# Editing a minibinder against a Sphingobacterium DUF4286 family protein

The target is a DUF4286 family protein from Sphingobacterium.

Target sequence: MYLYNISILVESPVHDTFLHWLQSEWLPSIRHDVKFLKMLDTPHEGHTYCVQLVVNSENDIRIFRDDHLVALQQYIGTHYGEKVFLFDSTMEYLSGQ

Starting binder sequence: MIVKRKVVSEEGKEYEVERDLDTGEVIIRQIKDGKVLNVLKGNILNLNFQEKISAETLVFFAEAAIKEANQ

All structures and changes in binding described here come from computation, and none has been measured in the laboratory.

Round 1. The edit L45A shortens a binder loop leucine that lies against target L69, Q73, L86 and D88. Predicted affinity is far lower, so the starting design remains the parent sequence. Alanine keeps the backbone hydrogen bond to target L86 but no longer reaches L69 or D88, which suggests that this site needs a bulkier side chain as well as backbone pairing.

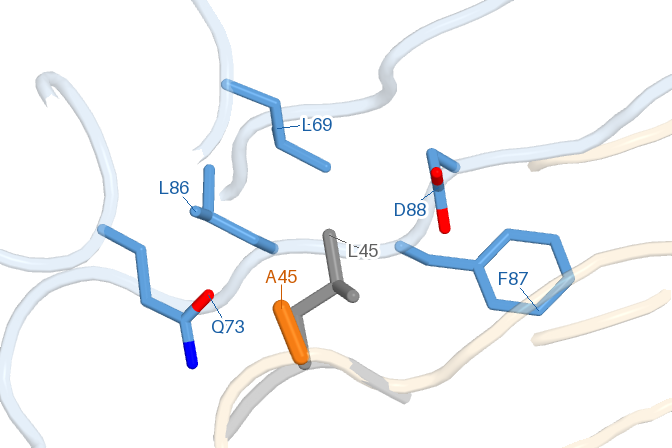
L45A beside target L69, Q73, L86 and D88, with the old side chain gray, the new one orange and target residues blue. Throughout, dashed lines are the polar contacts of just the one model drawn; some don't hold up in repeat predictions, and the text doesn't count them.

Round 2. F49Q replaces a loop phenylalanine resting on target G81 and E82. The variant is predicted to bind better and becomes the parent sequence. Glutamine lies against target E82 and F85, and binder F61 also gains contact with F85. A polar amide probably suits the charged surroundings better than an aromatic ring does.

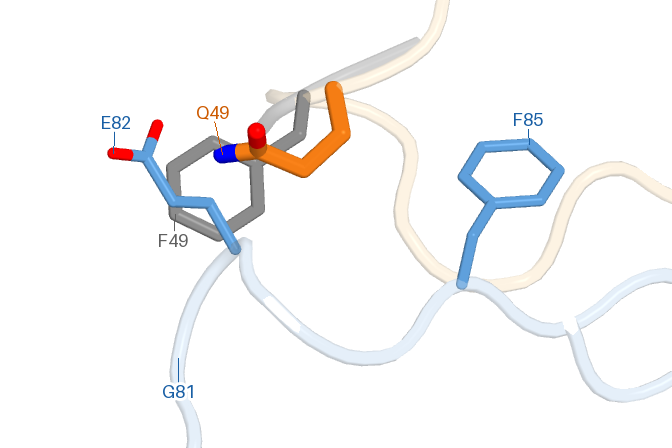
F49Q with target G81, E82 and F85.

Round 3. N46Q and L47K alter the loop, while F60S and A65L alter the helix. Binder N46 hydrogen-bonds to the backbone of target V84 and L86, and binder L47 has no lasting contact. F60 covers target M39, T42, P43, H44 and T48, and A65 meets target N5. Predicted affinity is lower, and the edits are dropped. Although L65 reaches more of the target's sheet, S60 retains only target P43 and H44, and Q46 exchanges the bond to V84 for one to G81. The missing ring is one plausible cause.

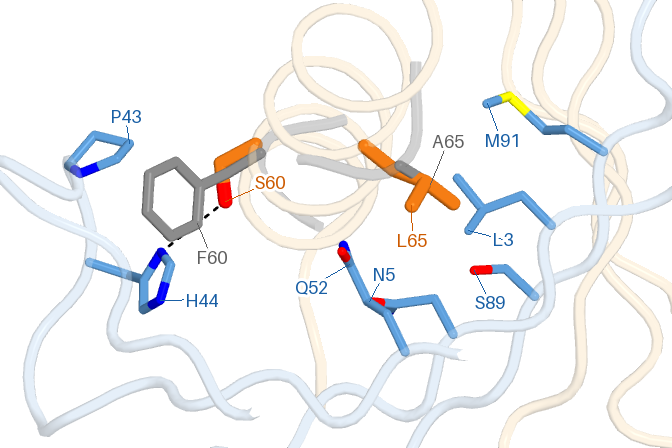
F60S and A65L with target N5, P43, H44 and M91.

Round 4. This round combines N43K, N46L, Q49T and I66W. Binder N43, on the fourth strand, hydrogen-bonds to target D88, and N46 to the target backbone; Q49 touches target E82 and F85, and helix residue I66 touches target M91. The combination is predicted to bind far worse and is discarded. T49 and W66 keep the same partners, but K43 loses a side-chain bond to D88 and L46 loses the bonds to target V84 and L86. These polar losses may explain the decline.

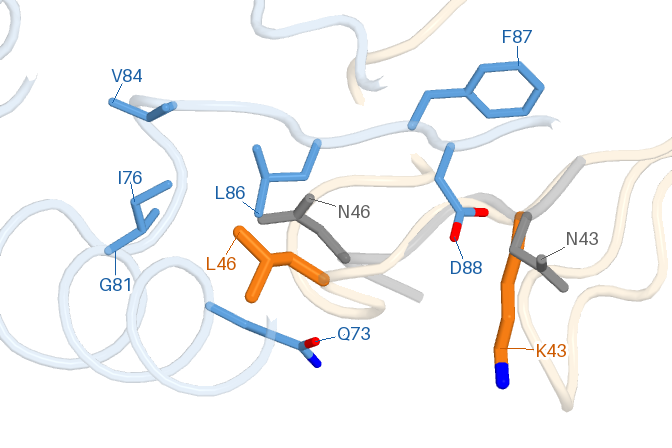
N46L and N43K with target I76, V84, L86 and D88.

Round 5. The helix receives T57I, F61I, A65L and A69I. T57 touches target H44, F61 spans target S7, L9, T48, F85 and F87, and the alanines meet target N5 and M91, respectively. Predicted affinity is higher, and all four edits enter the parent sequence. I69 extends to target Y93, I61 keeps just S7 and F87, and binder E68 gains a hydrogen bond to target Q52. The aliphatic side chains may seat the helix better on the sheet, though no single edit can be credited.

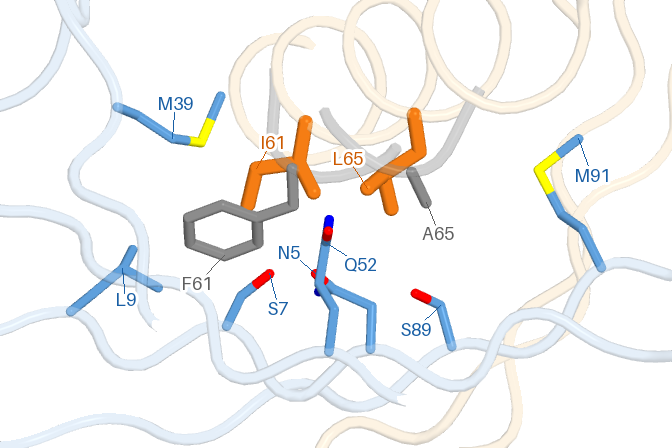
F61I and A65L with target N5, S7, L9 and Q52.

Round 6. G42L adds a side chain to a fourth-strand glycine that grazes target F87, D88 and S89, while Q49S shortens the residue beside target E82 and F85. The pair is predicted to bind worse and is set aside. Serine keeps both neighbors, but binder V26 and L40 lose contact with target F87. The added leucine may disturb the fit between the two sheets.

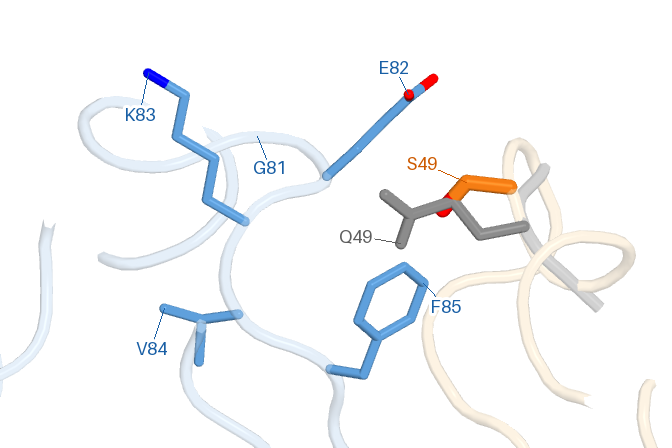
Q49S with target G81, E82 and F85.

Round 7. F60S, now alone, removes the helix ring that covers target M39, T42 and P43. With predicted affinity lower, the parent sequence stands. Serine touches only P43, so this target loop appears to favor a large nonpolar partner.

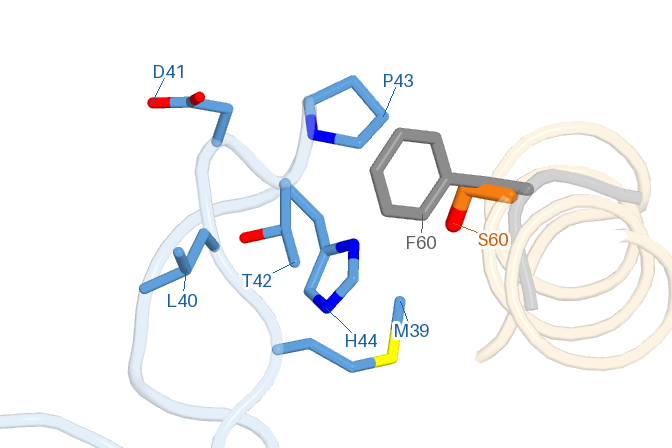
F60S with target M39, T42, P43 and H44.

Round 8. E10Q changes a binder loop residue with no persistent target contact, and G42L again replaces the glycine near target F87, D88 and S89. The result is far lower predicted affinity, and neither edit is kept. Q10 reaches target P43, but binder V26 and L40 part from F87 as in round 6. The repeated pattern suggests that leucine fits poorly at position 42, although neither round isolates it.

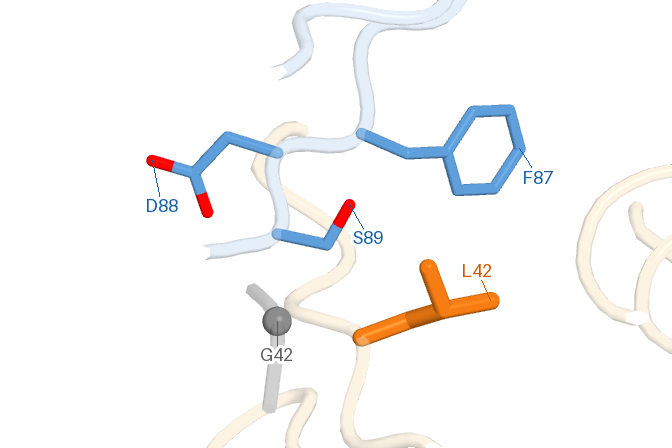
G42L with target F87, D88 and S89.

Round 9. I69V trims a residue near the end of the helix that rests on target M91 and Y93. Predicted affinity is essentially unchanged, and the parent sequence retains isoleucine. Valine holds both contacts and adds target L3, so the extra carbon seems dispensable.

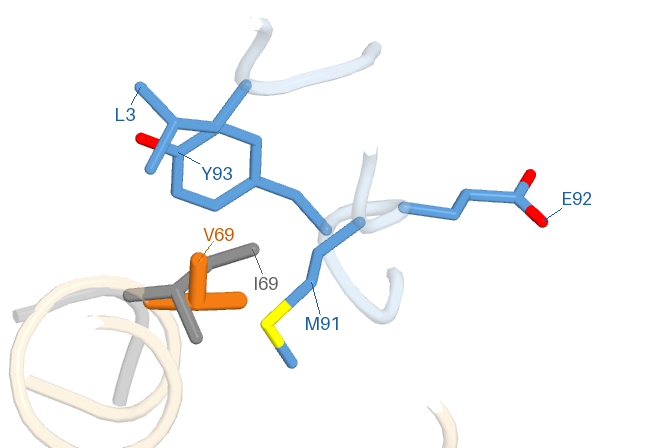
I69V with target L3, M91 and Y93.

Round 10. The edits are I44L, K52D, L65I and I66T. Strand residue I44 touches target F85 and F87, loop residue K52 forms a salt bridge with target E11, and helix residues L65 and I66 meet target N5 and M91, respectively. This variant is predicted to bind far worse and goes no further. L44 and I65 keep their partners, whereas D52 and T66 disengage. Likely costs include placing a negative charge near target E11 and E82 and losing nonpolar surface at binder position 66.

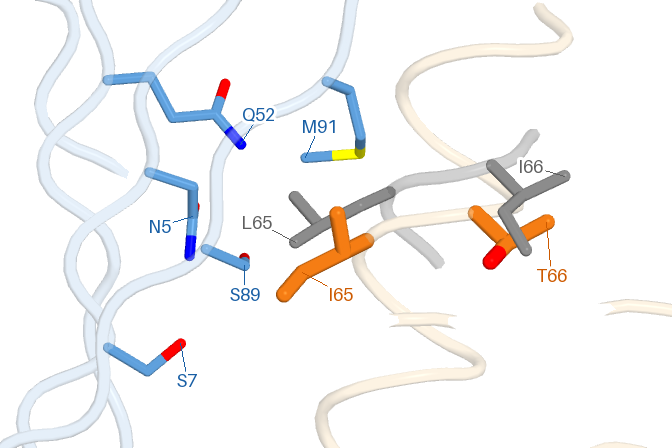
L65I and I66T with target N5, S89 and M91.

Round 11. I44A cuts back the strand residue on target F85 and F87, and F60S removes the ring over target M39, T42 and P43. Predicted affinity is far lower, leaving the parent sequence as it is. A44 keeps only F85, and S60 only P43. The drop exceeds that for F60S alone, suggesting that the reach of I44 to F87 matters too.

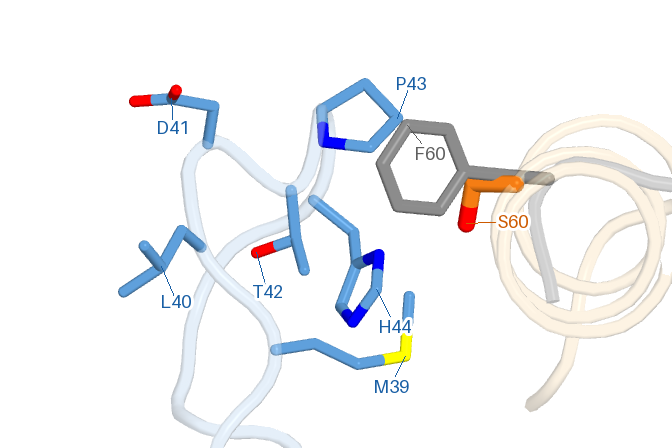
F60S with target M39, T42 and P43.

Round 12. A64R lengthens a helix residue that only brushes target M39. The variant is predicted to bind about as well as the parent sequence and is not adopted. Arginine lies against M39, so there seems to be room here but little reward for filling it.

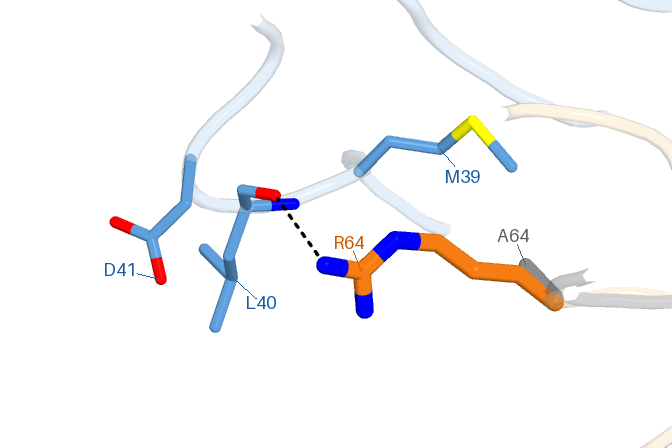
A64R with target M39, L40 and D41.

Round 13. Q49S and I69V come together, shortening the glutamine on target E82 and F85 and the isoleucine on target M91 and Y93. Predicted affinity is higher, and both edits join the parent sequence. Binder S49 and N46 each hydrogen-bond to E82, while V69 adds target L3. Since I69V alone is neutral, the serine and these bonds probably supply the gain. The bonds are absent in round 6, where Q49S accompanies G42L.

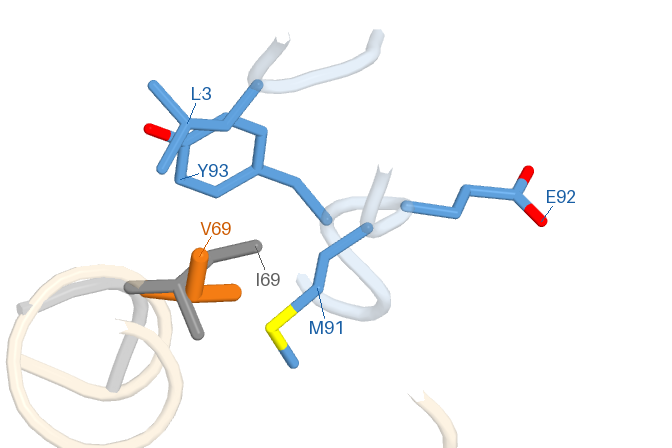
I69V with target L3, M91, E92 and Y93.

Round 14. This round makes N38K, L45E, Q50N and I57V. Strand residue N38 and loop residue Q50 lightly touch target M91 and F85, respectively; L45 sits among target L69, Q73, L86 and D88, and I57 meets target H44. The set is predicted to bind far worse and is dropped. The variant cannot be placed reliably on the target, so its contacts are unknown. A glutamate between the target's leucines and acidic D88 is a plausible liability.

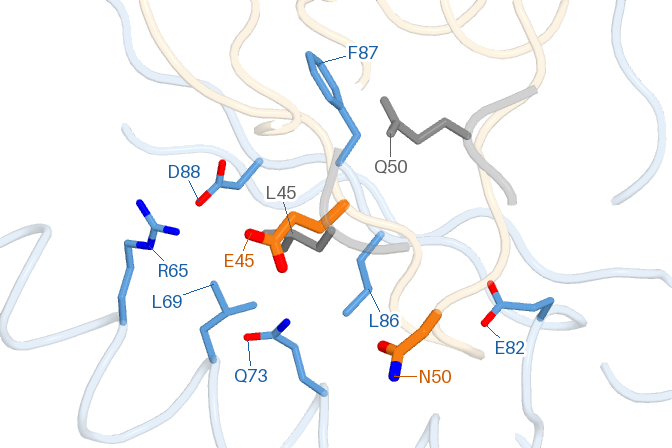
L45E and Q50N, laid onto the pose of the parent sequence, with target L69, Q73, L86 and D88.

Round 15. I53L changes a loop residue on target F85, and L58Q a helix residue on target F87. Together they give lower predicted affinity and are not retained. L53 touches both rings, but Q58 scarcely reaches F87, and binder L40 loses it. A polar amide is probably a poor substitute in this hydrophobic cluster.

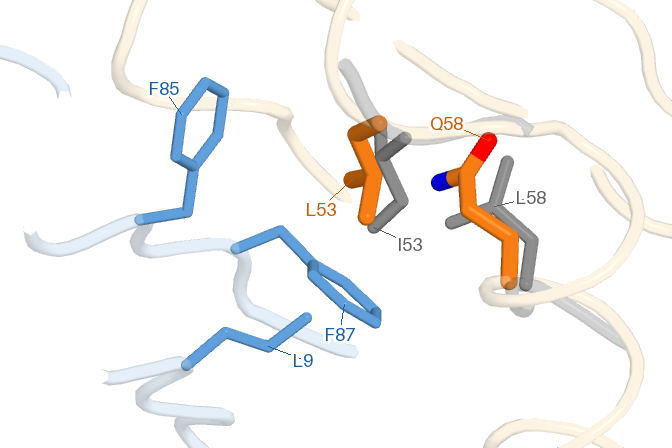
I53L and L58Q with target L9, F85 and F87.

Round 16. L40N and N46V accompany F60M and A64F. Binder strand residue L40 lies on target F87, S89 and M91, and N46 bonds to target E82, V84 and L86; F60 covers target M39, T42 and P43, with A64 at the edge of M39. Predicted affinity is far lower, so the parent sequence stays. M60 and F64 both engage the target, but N40 and V46 make only glancing contact. The lost strand packing and loop hydrogen bonds are the likelier causes.

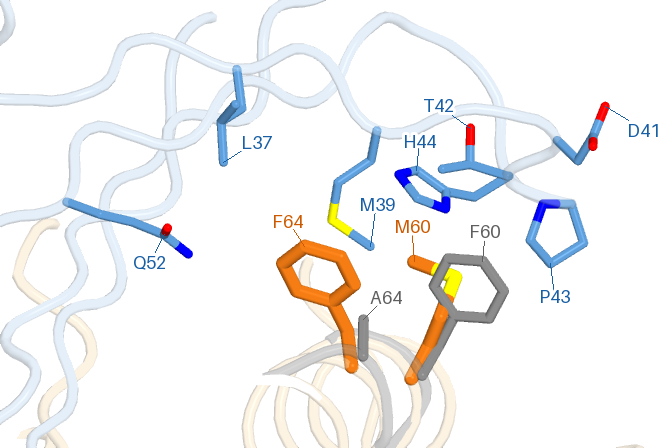
F60M and A64F with target M39, T42, P43 and H44.

Round 17. K41Y replaces a fourth-strand lysine whose backbone pairs with target T90. Predicted affinity holds about level, and lysine stays in the parent sequence. Tyrosine makes the same main-chain hydrogen bond, which presumably depends little on the side chain.

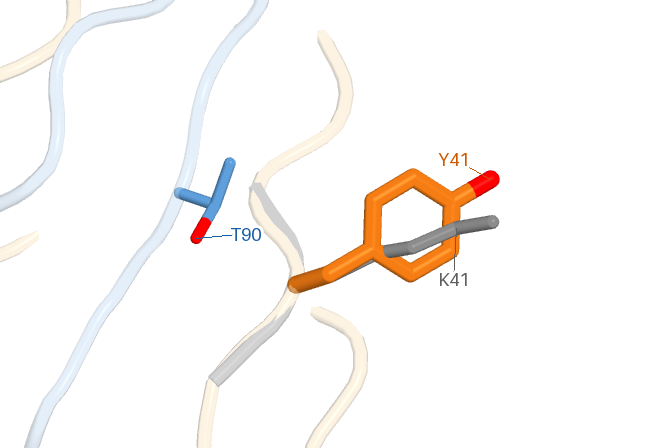
K41Y with target T90.

Round 18. E10Y and K52R edit two binder loops. E10 has no stable partner, while K52 forms a salt bridge with target E11, bonds to the backbone of target E82 and rests on target F85. The pair is predicted to bind far worse and is discarded. Y10 stays unengaged. R52 keeps both polar links but leaves F85 for E82, and binder N46 and S49 lose their bonds to E82. Arginine may therefore upset the network despite conserving the charge.

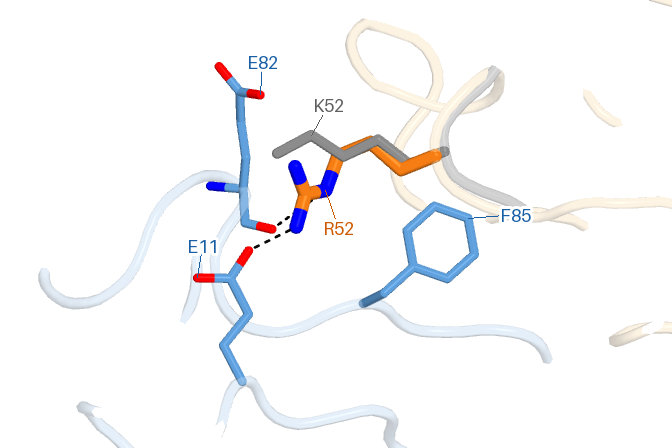
K52R with target E11, E82 and F85.

Round 19. L45Y and V69F introduce rings in place of the leucine on target L69, Q73, L86 and D88 and the valine on target L3, M91 and Y93. Predicted affinity is lower, and the parent sequence is unchanged. Both rings keep those partners; Y45 adds a hydrogen bond to D88, and F69 reaches target E92. Binder I66 loses M91, but otherwise the contacts do not explain the decline.

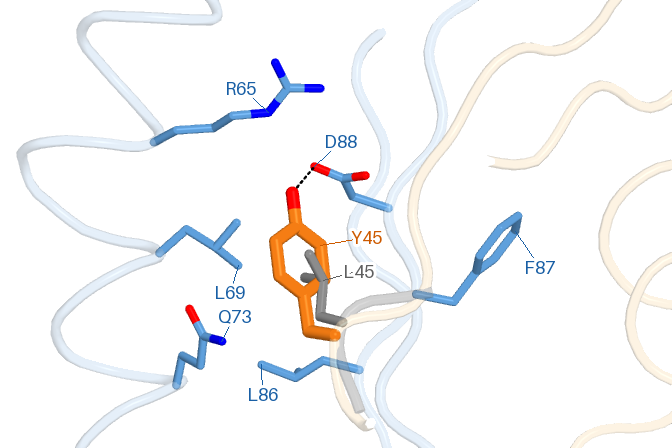
L45Y with target L69, Q73, L86 and D88.

The best design overall comes from round 13. It carries F49S, T57I, F61I, A65L and A69V relative to the start and is predicted to bind far better, with a confidently modelled interface.

Final binder sequence: MIVKRKVVSEEGKEYEVERDLDTGEVIIRQIKDGKVLNVLKGNILNLNSQEKISAEILVFIAEALIKEVNQ

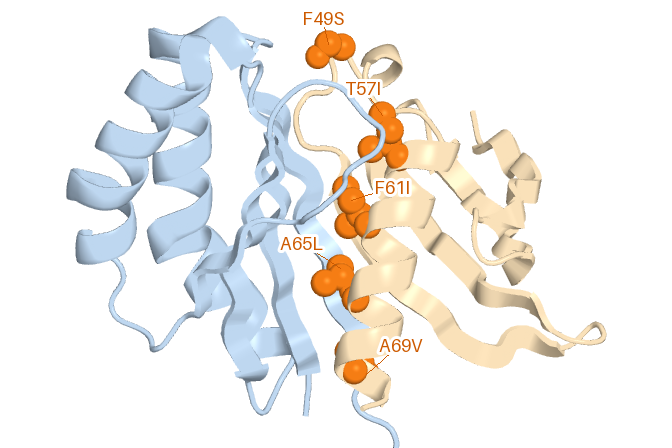
The final complex, with the target pale blue, the binder pale orange and side chains that differ from the start as orange spheres.

The predictions favor a binder that pairs its backbone at positions 41, 43 and 45 with target T90, D88 and L86, then covers target F85 and F87 with nonpolar side chains. Binder V26, L40, I44, I53, L58 and I61 provide that cover. Leucine is favored at binder position 45 and, on less direct evidence, glycine at 42.

Near target E11 and E82, the preference is for a particular polar arrangement of binder N46, S49 and K52. Along the helix, it is for a large hydrophobic residue at 60 against the target's M39 to P43 loop, with aliphatic residues as a group at 57, 61, 65, 66 and 69. Binder positions 41 and 64 each accept a larger residue without predicted benefit.

The clearest edits to avoid are alanine at 45 and serine at 60. Combined edits also argue against bulk at 42, alanine at 44, polar residues at 40, 58 or 66, rings at both 45 and 69, and replacing N46 or K52, even with chemically similar residues.